# Design review: a minibinder against a LuxR family transcriptional regulator

Target, a LuxR family transcriptional regulator: MYRLLVADDHPLFRDALAGVVESTLPGSTLNEADCFSNLLLLLEQCDDVDLVLLDLNLPDTTGLDGLSRLRQHFPEVPVAVISAQSDRRTVLDTLDLGAVGYVPKSTPRPALMSALRQILDGQVYLPAELLRRPPIPSTPPPPSVAETSDRQHQRLEQLTDKQLEVLMLLIRGGSNKGIARQLDIAETTVKTHVSAILRKLEVNSRVQAIVAVEEALLADTLARRRNR

Starting binder: HVEDVPATERSSERVARILMRNGYRKEALLLSILFYIVRRHFPGARLRLDFRGRRLEVRLLVTHGGVEYEDRWPFRLKFLPQ

Modelled complex:
């Protein structure tokens, strides 16, 4: 059903992940790479990869350069990062590059199963502390003010009605396959709409689009009011 | 003309239907997106809808731990011709 790739140089983690995929997504495949170069070979051989799980600590990558290269060369392929680190800056940088999720390697098996389902359903998976109150998603833009929010509103208003329908389903967690089914259109047509949405919102990925919409619609200066 | 509504699917559908019947389909879609995002991040929140001629201003109203929070800056929609 789904075609997954994992790039991680720890055999025990790959074995655990394979068990999770078999349990959670029966009929799906998981192809494994132990380095970034082998991941690229798999991506060139496989059509319609549904998700790449990318370790940041591969022997042939440094920092986020593997993620950046995947986003540049395979922008249509969703990438979730797996990592032993969970510091806030790394998670936010991963989102800025367009990852669809950030999964700590310490994630227990039940939570890992849930994370995979959420990601494949089109939801963004993040460590819980980032969901408590989104700070202004710090894209390179200046601090949020009413003026910044008004500009993002204007970009949203320039989307066509069809693009807004697609955006709504995308934000609600629809995969391209799920959106295509619900709107009764071809999956390739959904991909075309998503690409147009990304261009008009001036973002590079589905995840960045979700963040940009949240930034445009949620004020960052919520004033506290006391109960009387 | 001001109305406070809960950030629920039912309220979203009701307000969207009113806007669509009046030819404001894009505004209905944008507001539906806003309702969903608010519901997801702030369960139990309310939205204050302030209709001002050809504009709609929306403020988020959240109660958490017995403390009320309100948006400092409203989200604004203009009702544009079709």
């Amino acid at each position: 059903m789904y075609r997954l790739l994992v790039a991680d140089d720890h055999p025990l983690f790959r074995d655990a992940l394979a068990g999770v995929v078999e349990s959670t997504l029966p009929g799906s495949t998981l192809n494994e790479a132990d380095c970034f170069s082998n991941l690229l070979l798999l991506l060139e051989q496989c059509d319609d990869v549904d998700l790449v799980l990318l370790d940041l600590n591969l022997p042939d990558t440094t920092g986020l350069d593997g993620l950046s290269r995947l986003r540049q060369h395979f922008p249509e392929v969703p990438v979730a990062v797996i990592s032993a680190q969970s510091d806030r800056r790394t998670v936010l940088d991963t989102l800025d590059l367009g990852a669809v999720g950030y999964v700590p390697k310490s994630t227990p098996r039940p939570a890992l199963m849930s994370a995979l389902r959420q990601i494949l359903d089109g939801q963004v998976y993040l460590p819980a502390e980032l969901l408590r109150r989104p700070p202004i998603p710090s894209t390179p833009p200046p601090p949020s003010v009413a003026e910044t929010s008004d500009r993002q509103h204007q970009r949203l208003e320039q989307l066509t009605d069809k693009q807004l329908e697609v955006l709504m389903l995308l934000i609600r967690g629809g995969s391209n396959k799920g959106i295509a089914r619900q709107l009764d259109i071809a999956e390739t047509t959904v991909k075309t709409h998503v690409s147009a949405i990304l261009r008009k919102l001036e973002v590079n990925s589905r995840v960045q689009a979700i963040v940009a919409v949240e930034e445009a619609l949620l004020a960052d200066t919520l004033a506290r009011r006391r109960n009387r | 003309h001001v109305e406070d509504v809960p950030a629920t699917e039912r309220s979203s559908e009701r307000v969207a239907r009113i806007l669509m019947r009046n030819g404001y389909r894009k505004e209905a879609l944008l507001l539906s997106i806003l309702f969903y995002i608010v519901r997801r991040h702030f369960p139990g929140a309310r939205l204050r809808l302030d209709f001002r001629g050809r504009r709609l201003e929306v403020r988020l109203l959240v109660t958490h731990g017995g403390v009320e929070y309100e948006d400092r800056w409203p989200f604004r929609l203009k009702f544009l011709p079709q």

All structures and effects described here came from structure prediction, and no binding was measured.

## Helix 2 and the strand 4 region

Step 1 applied L29S to the starting design, the initial reference. Binder Leu29, on helix 2, lay against target Asp161, Leu164 and Glu165. The modelled interaction weakened, and the binder could not be placed reliably. Serine was probably too small and polar to cover this patch.

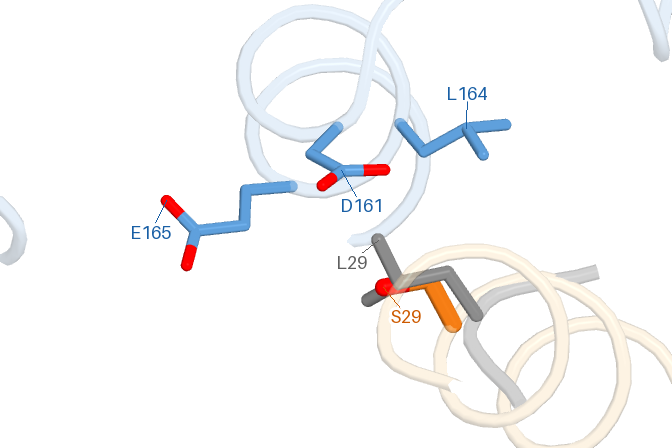
L29S beside target Asp161, Leu164 and Glu165, with the old side chain gray, the new one orange and target residues blue. Dashes in these pictures mark polar contacts in a single prediction; the description keeps to bonds found in a majority of the models.

Step 2, R72P, replaced a strand 4 arginine that had no consistent target contact. The predicted strength stayed about level, and the reference was kept. Proline found no partner either, although the binder shifted and its Arg40 lost a salt bridge to target Glu214.

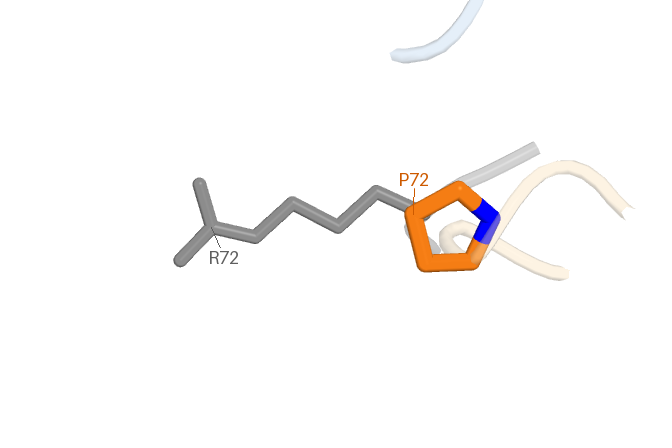
R72P, with the old binder superimposed on the new pose and no target residue near enough to draw.

In step 3, K26W changed a helix 2 lysine that hydrogen-bonded to the target backbone at Glu157 and Leu159 and rested on Leu164. The modelled interaction became much weaker, with no dependable pose. A bulky indole presumably could not reproduce the lysine's reach to the backbone.

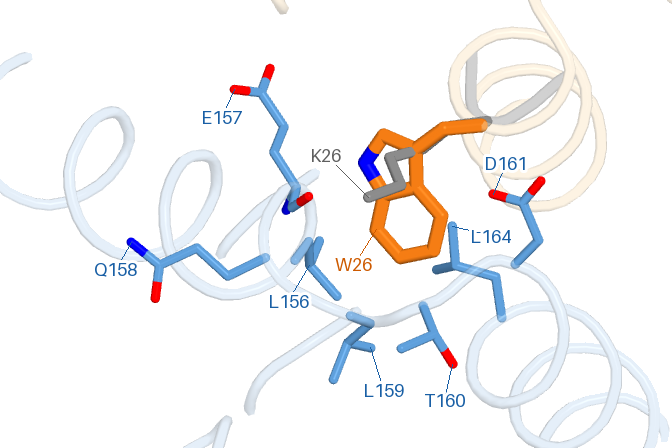
K26W overlaid on the earlier pose, near target Glu157, Leu159 and Leu164.

Step 4 made R25L next door, where the binder's arginine formed salt bridges with target Asp161 and Glu165. Predicted binding fell sharply and the placement became uncertain. The likely cause was the loss of a positive charge facing this acidic patch.

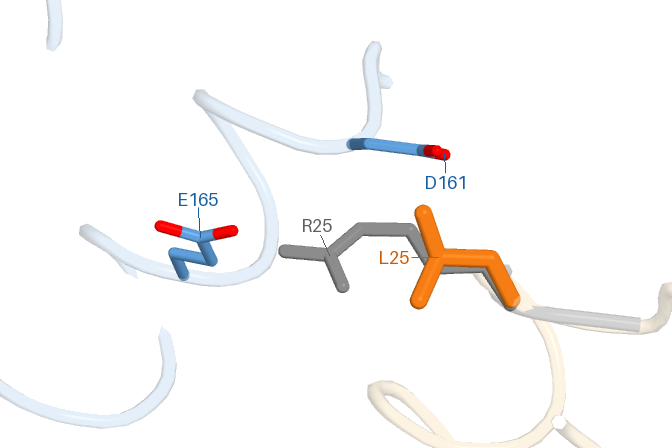
R25L overlaid on the earlier pose, with target Asp161 and Glu165.

Step 5, L29M, revisited the binder leucine that covered target Asp161, Leu164 and Glu165. The result was a weaker modelled interaction without a trustworthy pose. Taken with the serine variant, this suggested that leucine's branched shape mattered as well as its hydrophobicity.

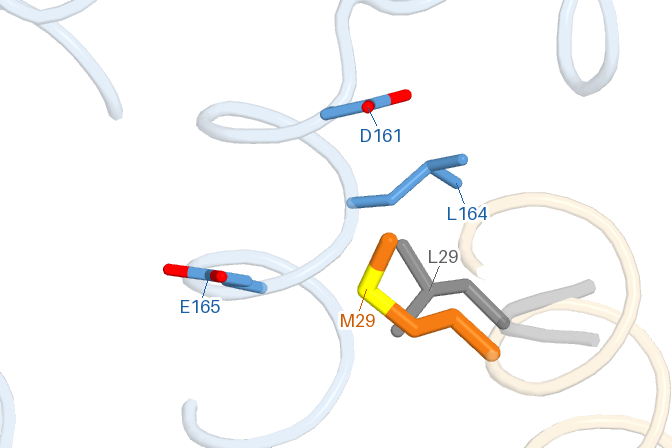
L29M with target Asp161, Leu164 and Glu165.

Step 6 introduced L77R in a binder loop, where leucine had no stable contact with the target. The computed interaction was far weaker, and no clear pose emerged. The contacts did not explain this, though the leucine may have supported the binder's own fold.

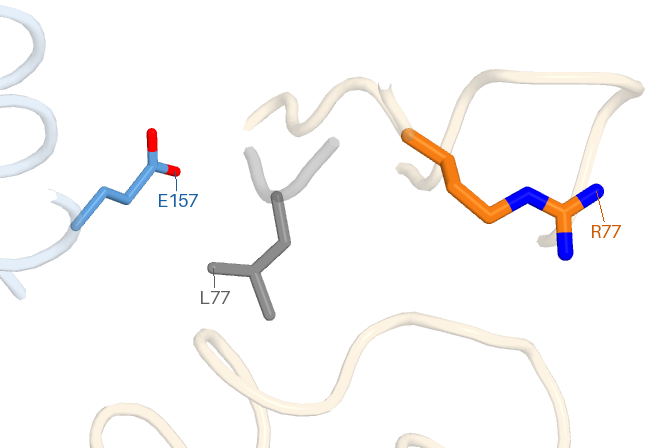
L77R overlaid on the earlier pose, near target Glu157.

In step 7, W73Y replaced a strand 4 tryptophan that did not consistently touch the target. The modelled interaction was essentially unchanged, so the mutation was not kept. Tyrosine met target Ala146 and Asp220, but binder Leu30 left target Leu156 and binder Arg72 approached the like-charged target Arg224. These changes may have cancelled out.

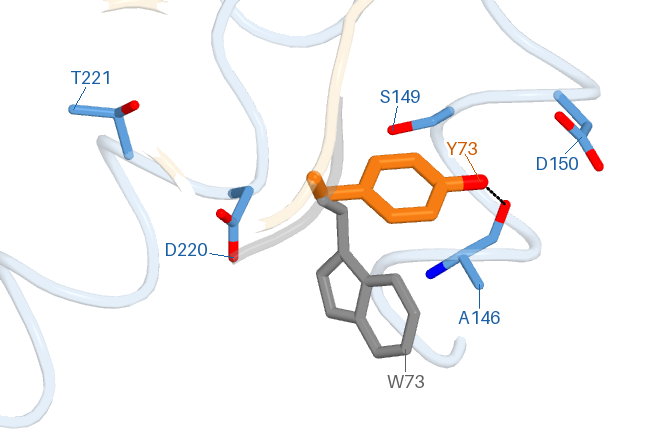
W73Y with nearby target residues, including Ala146 and Asp220.

Step 8, I33W, altered a helix 2 isoleucine seated among target Leu167, Met168 and Leu217. The predicted interaction weakened greatly, leaving the binder without a reliable position. This hydrophobic site probably had too little room for tryptophan.

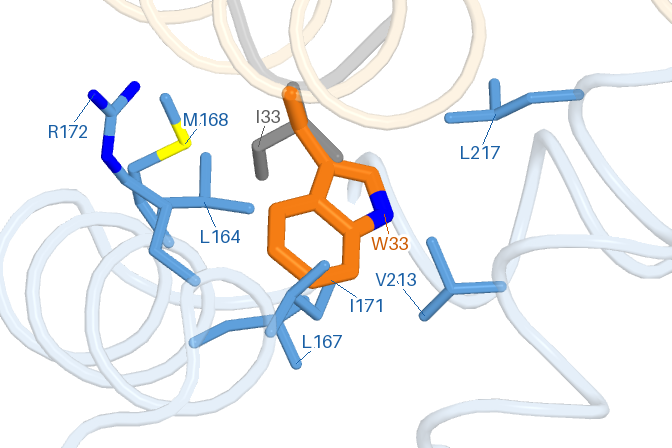
I33W overlaid on the earlier pose, among target residues including Leu167, Met168 and Leu217.

Step 9 made H41F at the end of helix 2, where histidine hydrogen-bonded to target Glu214 and touched Leu218. The modelled interaction came out weaker and the pose was uncertain. Phenylalanine kept a ring but could not form that hydrogen bond, which may have mattered in this arrangement.

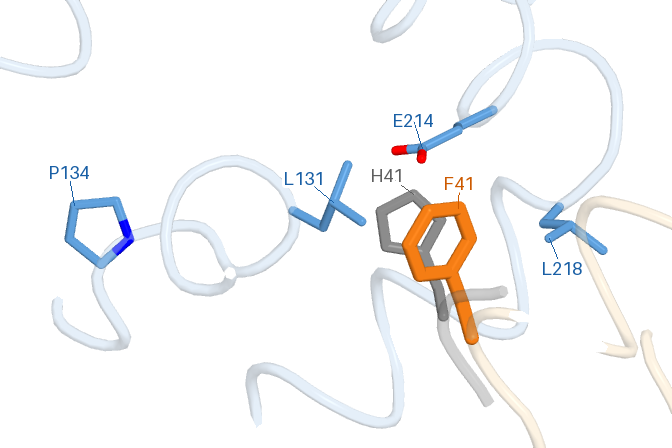
H41F with target Leu131, Pro134, Glu214 and Leu218.

## Strands 3 and 4 and the target's C-terminal end

Step 10, still on the starting design, applied D71N to a strand 4 aspartate with no regular target partner. The modelled interaction became much stronger, and this variant became the reference. The binder shifted, bringing its Asn71 against target Asp220, its Ile37 against target Ile171 and its Val38 against target Thr221. Removing a negative charge near Asp220 plausibly allowed this approach. The gain came despite the loss of the binder's Glu9 salt bridge to target Arg172 and its His41 hydrogen bond to target Glu214.

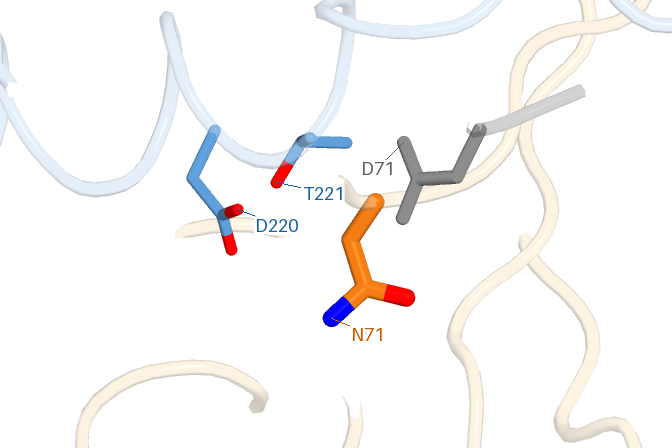
D71N near target Asp220 and Thr221, with the old binder superimposed on the new pose.

Step 11, V62I, enlarged a strand 3 valine that touched target Thr221. Predicted strength hardly moved, and valine was retained. Isoleucine only grazed Thr221, which gained a hydrogen bond from binder Asn71 but lost contact with binder Val38, apparently an even trade.

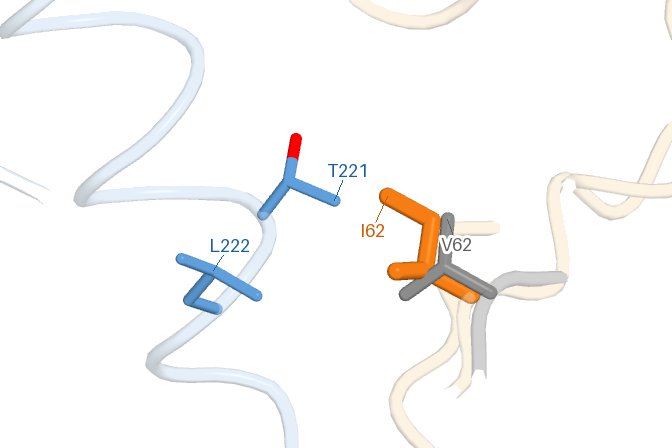
V62I near target Thr221 and Leu222, with the old binder superimposed on the new pose.

In step 12, E70S replaced a strand 4 glutamate that formed salt bridges with target Arg224 and Arg226 and paired with the backbone of Arg224. The modelled interaction strengthened, making E70S/D71N the reference. Serine kept the backbone hydrogen bond and still touched Arg226, while binder Glu9 regained its bridge to target Arg172. Backbone pairing seemed to matter more here than charge pairing, though the contacts did not fully explain the gain.

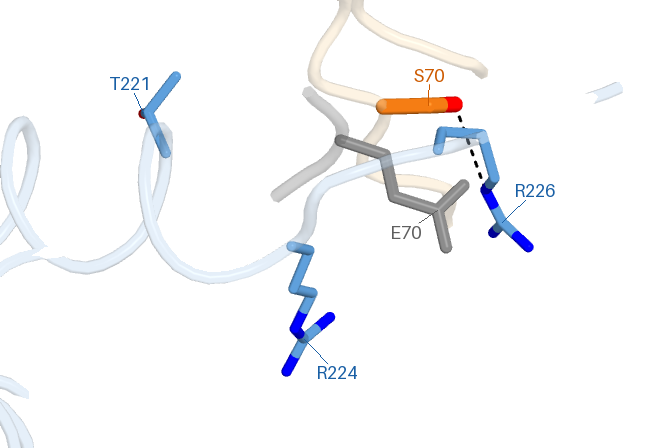
E70S with target Thr221, Arg224 and Arg226.

Step 13 made H64L on strand 3, where histidine leaned on target Leu222. A much weaker computed interaction followed. Leucine made no lasting contact, and in the shifted pose binder Leu30 and Val62 parted from target Leu156 and Thr221, respectively. The histidine may have helped set how the strands sat against the target.

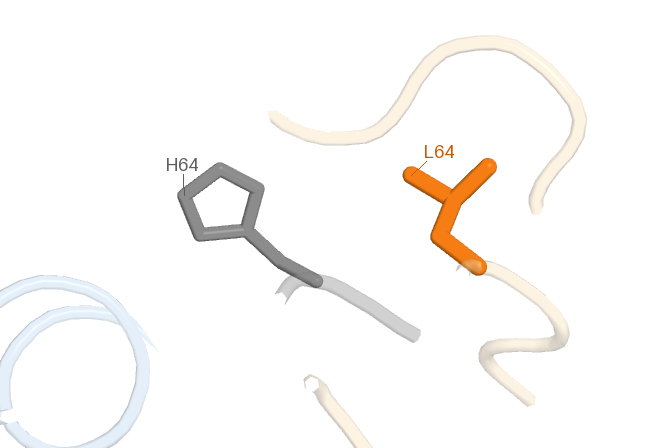
H64L, with the old binder superimposed on the new pose and no target residue near enough to draw.

## Helix 2 against the target's helices

Step 14, R39E, reversed the charge of a helix 2 arginine lying close to target Arg172. The modelled interaction got far weaker. Glutamate formed no steady contact with Arg172 or any other target residue, and binder Tyr36 and Val38 lost their contacts with target Met168 and Thr221, respectively. Disturbed helix packing may have outweighed any relief from repulsion.

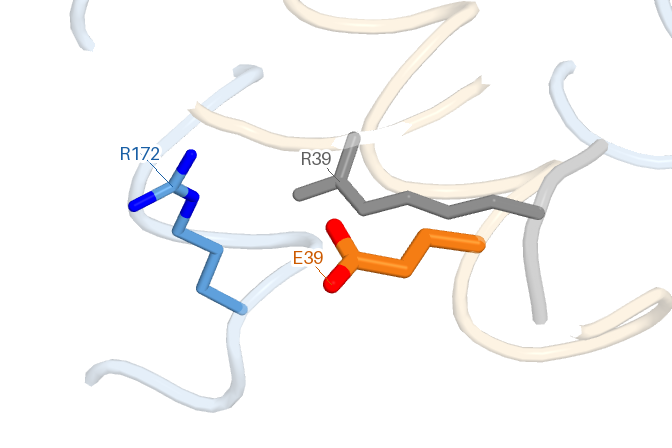
R39E with target Arg172.

Step 15 applied L34R to a helix 2 leucine that rested on target Leu217. Predicted binding grew stronger, and L34R/E70S/D71N became the reference. Arginine still lay against Leu217, while adding hydrogen bonds to target His153 and Thr221 and a salt bridge to Asp220. Its aliphatic stem apparently stood in for leucine as its tip reached the polar rim. Binder His64 also left target Leu222, suggesting that this contact alone did not account for step 13.

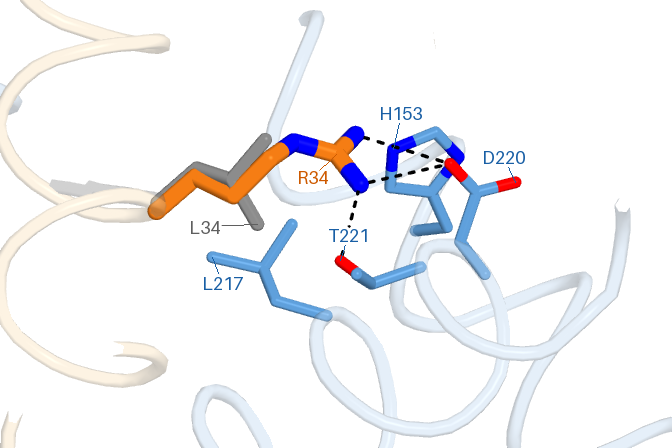
L34R with target His153, Leu217, Asp220 and Thr221.

In step 16, R34V replaced that arginine, which spanned target His153, Leu217, Asp220 and Thr221. The modelled interaction weakened, so arginine stayed. Of those partners valine kept only Leu217, supporting the inference that arginine's advantage lay in its polar contacts.

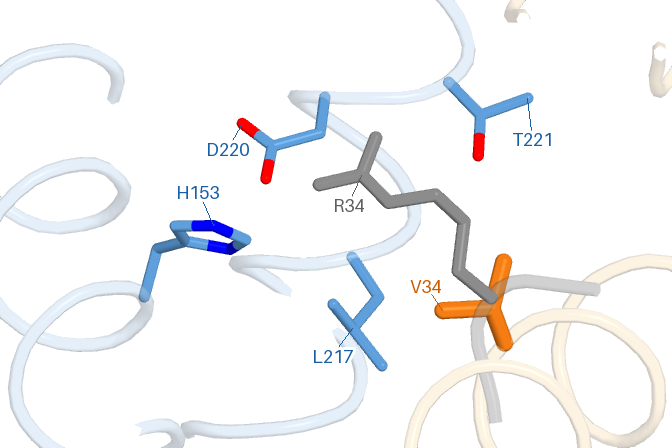
R34V with target His153, Leu217, Asp220 and Thr221.

Step 17, K26Y, returned to the binder lysine that bonded to the target backbone at Glu157 and Leu159. The computed interaction dropped steeply. The pose moved, and tyrosine merely brushed target Leu156 and Glu157. As with tryptophan, an aromatic side chain seemed unable to replace the lysine's hydrogen bonds.

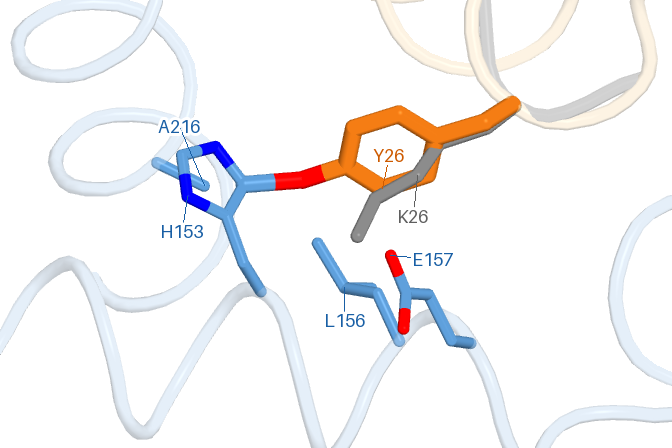
K26Y near target His153, Leu156, Glu157 and Ala216, with the old binder superimposed on the new pose.

## The whole interface

The best design was L34R/E70S/D71N, from step 15, with a much stronger modelled interaction than the start.

Final binder: HVEDVPATERSSERVARILMRNGYRKEALLLSIRFYIVRRHFPGARLRLDFRGRRLEVRLLVTHGGVEYSNRWPFRLKFLPQ

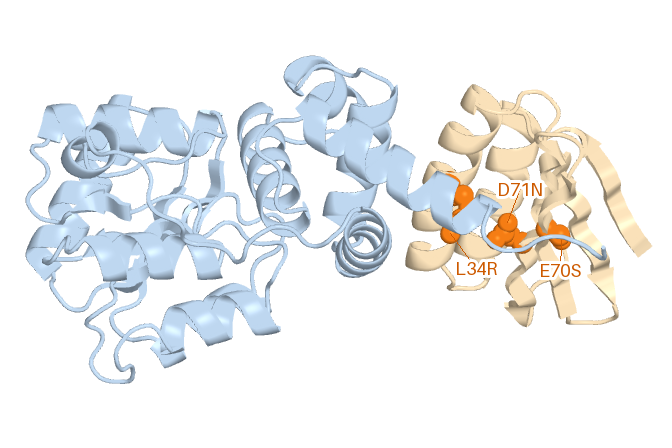
The final complex, with the target pale blue, the binder pale orange and side chains that differ from the start as orange spheres.

The predictions favored a binder anchored by helix 2. Its Arg25 supplied a positive charge for target Asp161 and Glu165, and its Lys26 a slender hydrogen-bond donor for the target backbone. Branched aliphatic side chains suited binder positions 29 and 33, over target Leu164, Leu167 and Met168. Binder position 34 did best with arginine, reaching across target Leu217 to Asp220. On strand 4, neutral polar Ser70 and Asn71 were preferred to acidic residues, with the backbones of binder Glu68 and Ser70 paired to target Arg226 and Arg224, respectively.

The predictions disfavored aromatic replacements at binder positions 26, 33 and 41, leucine at 25, serine or methionine at 29, and valine at 34. They also argued against R39E, H64L and L77R, even though the original residues had few or no favorable target contacts.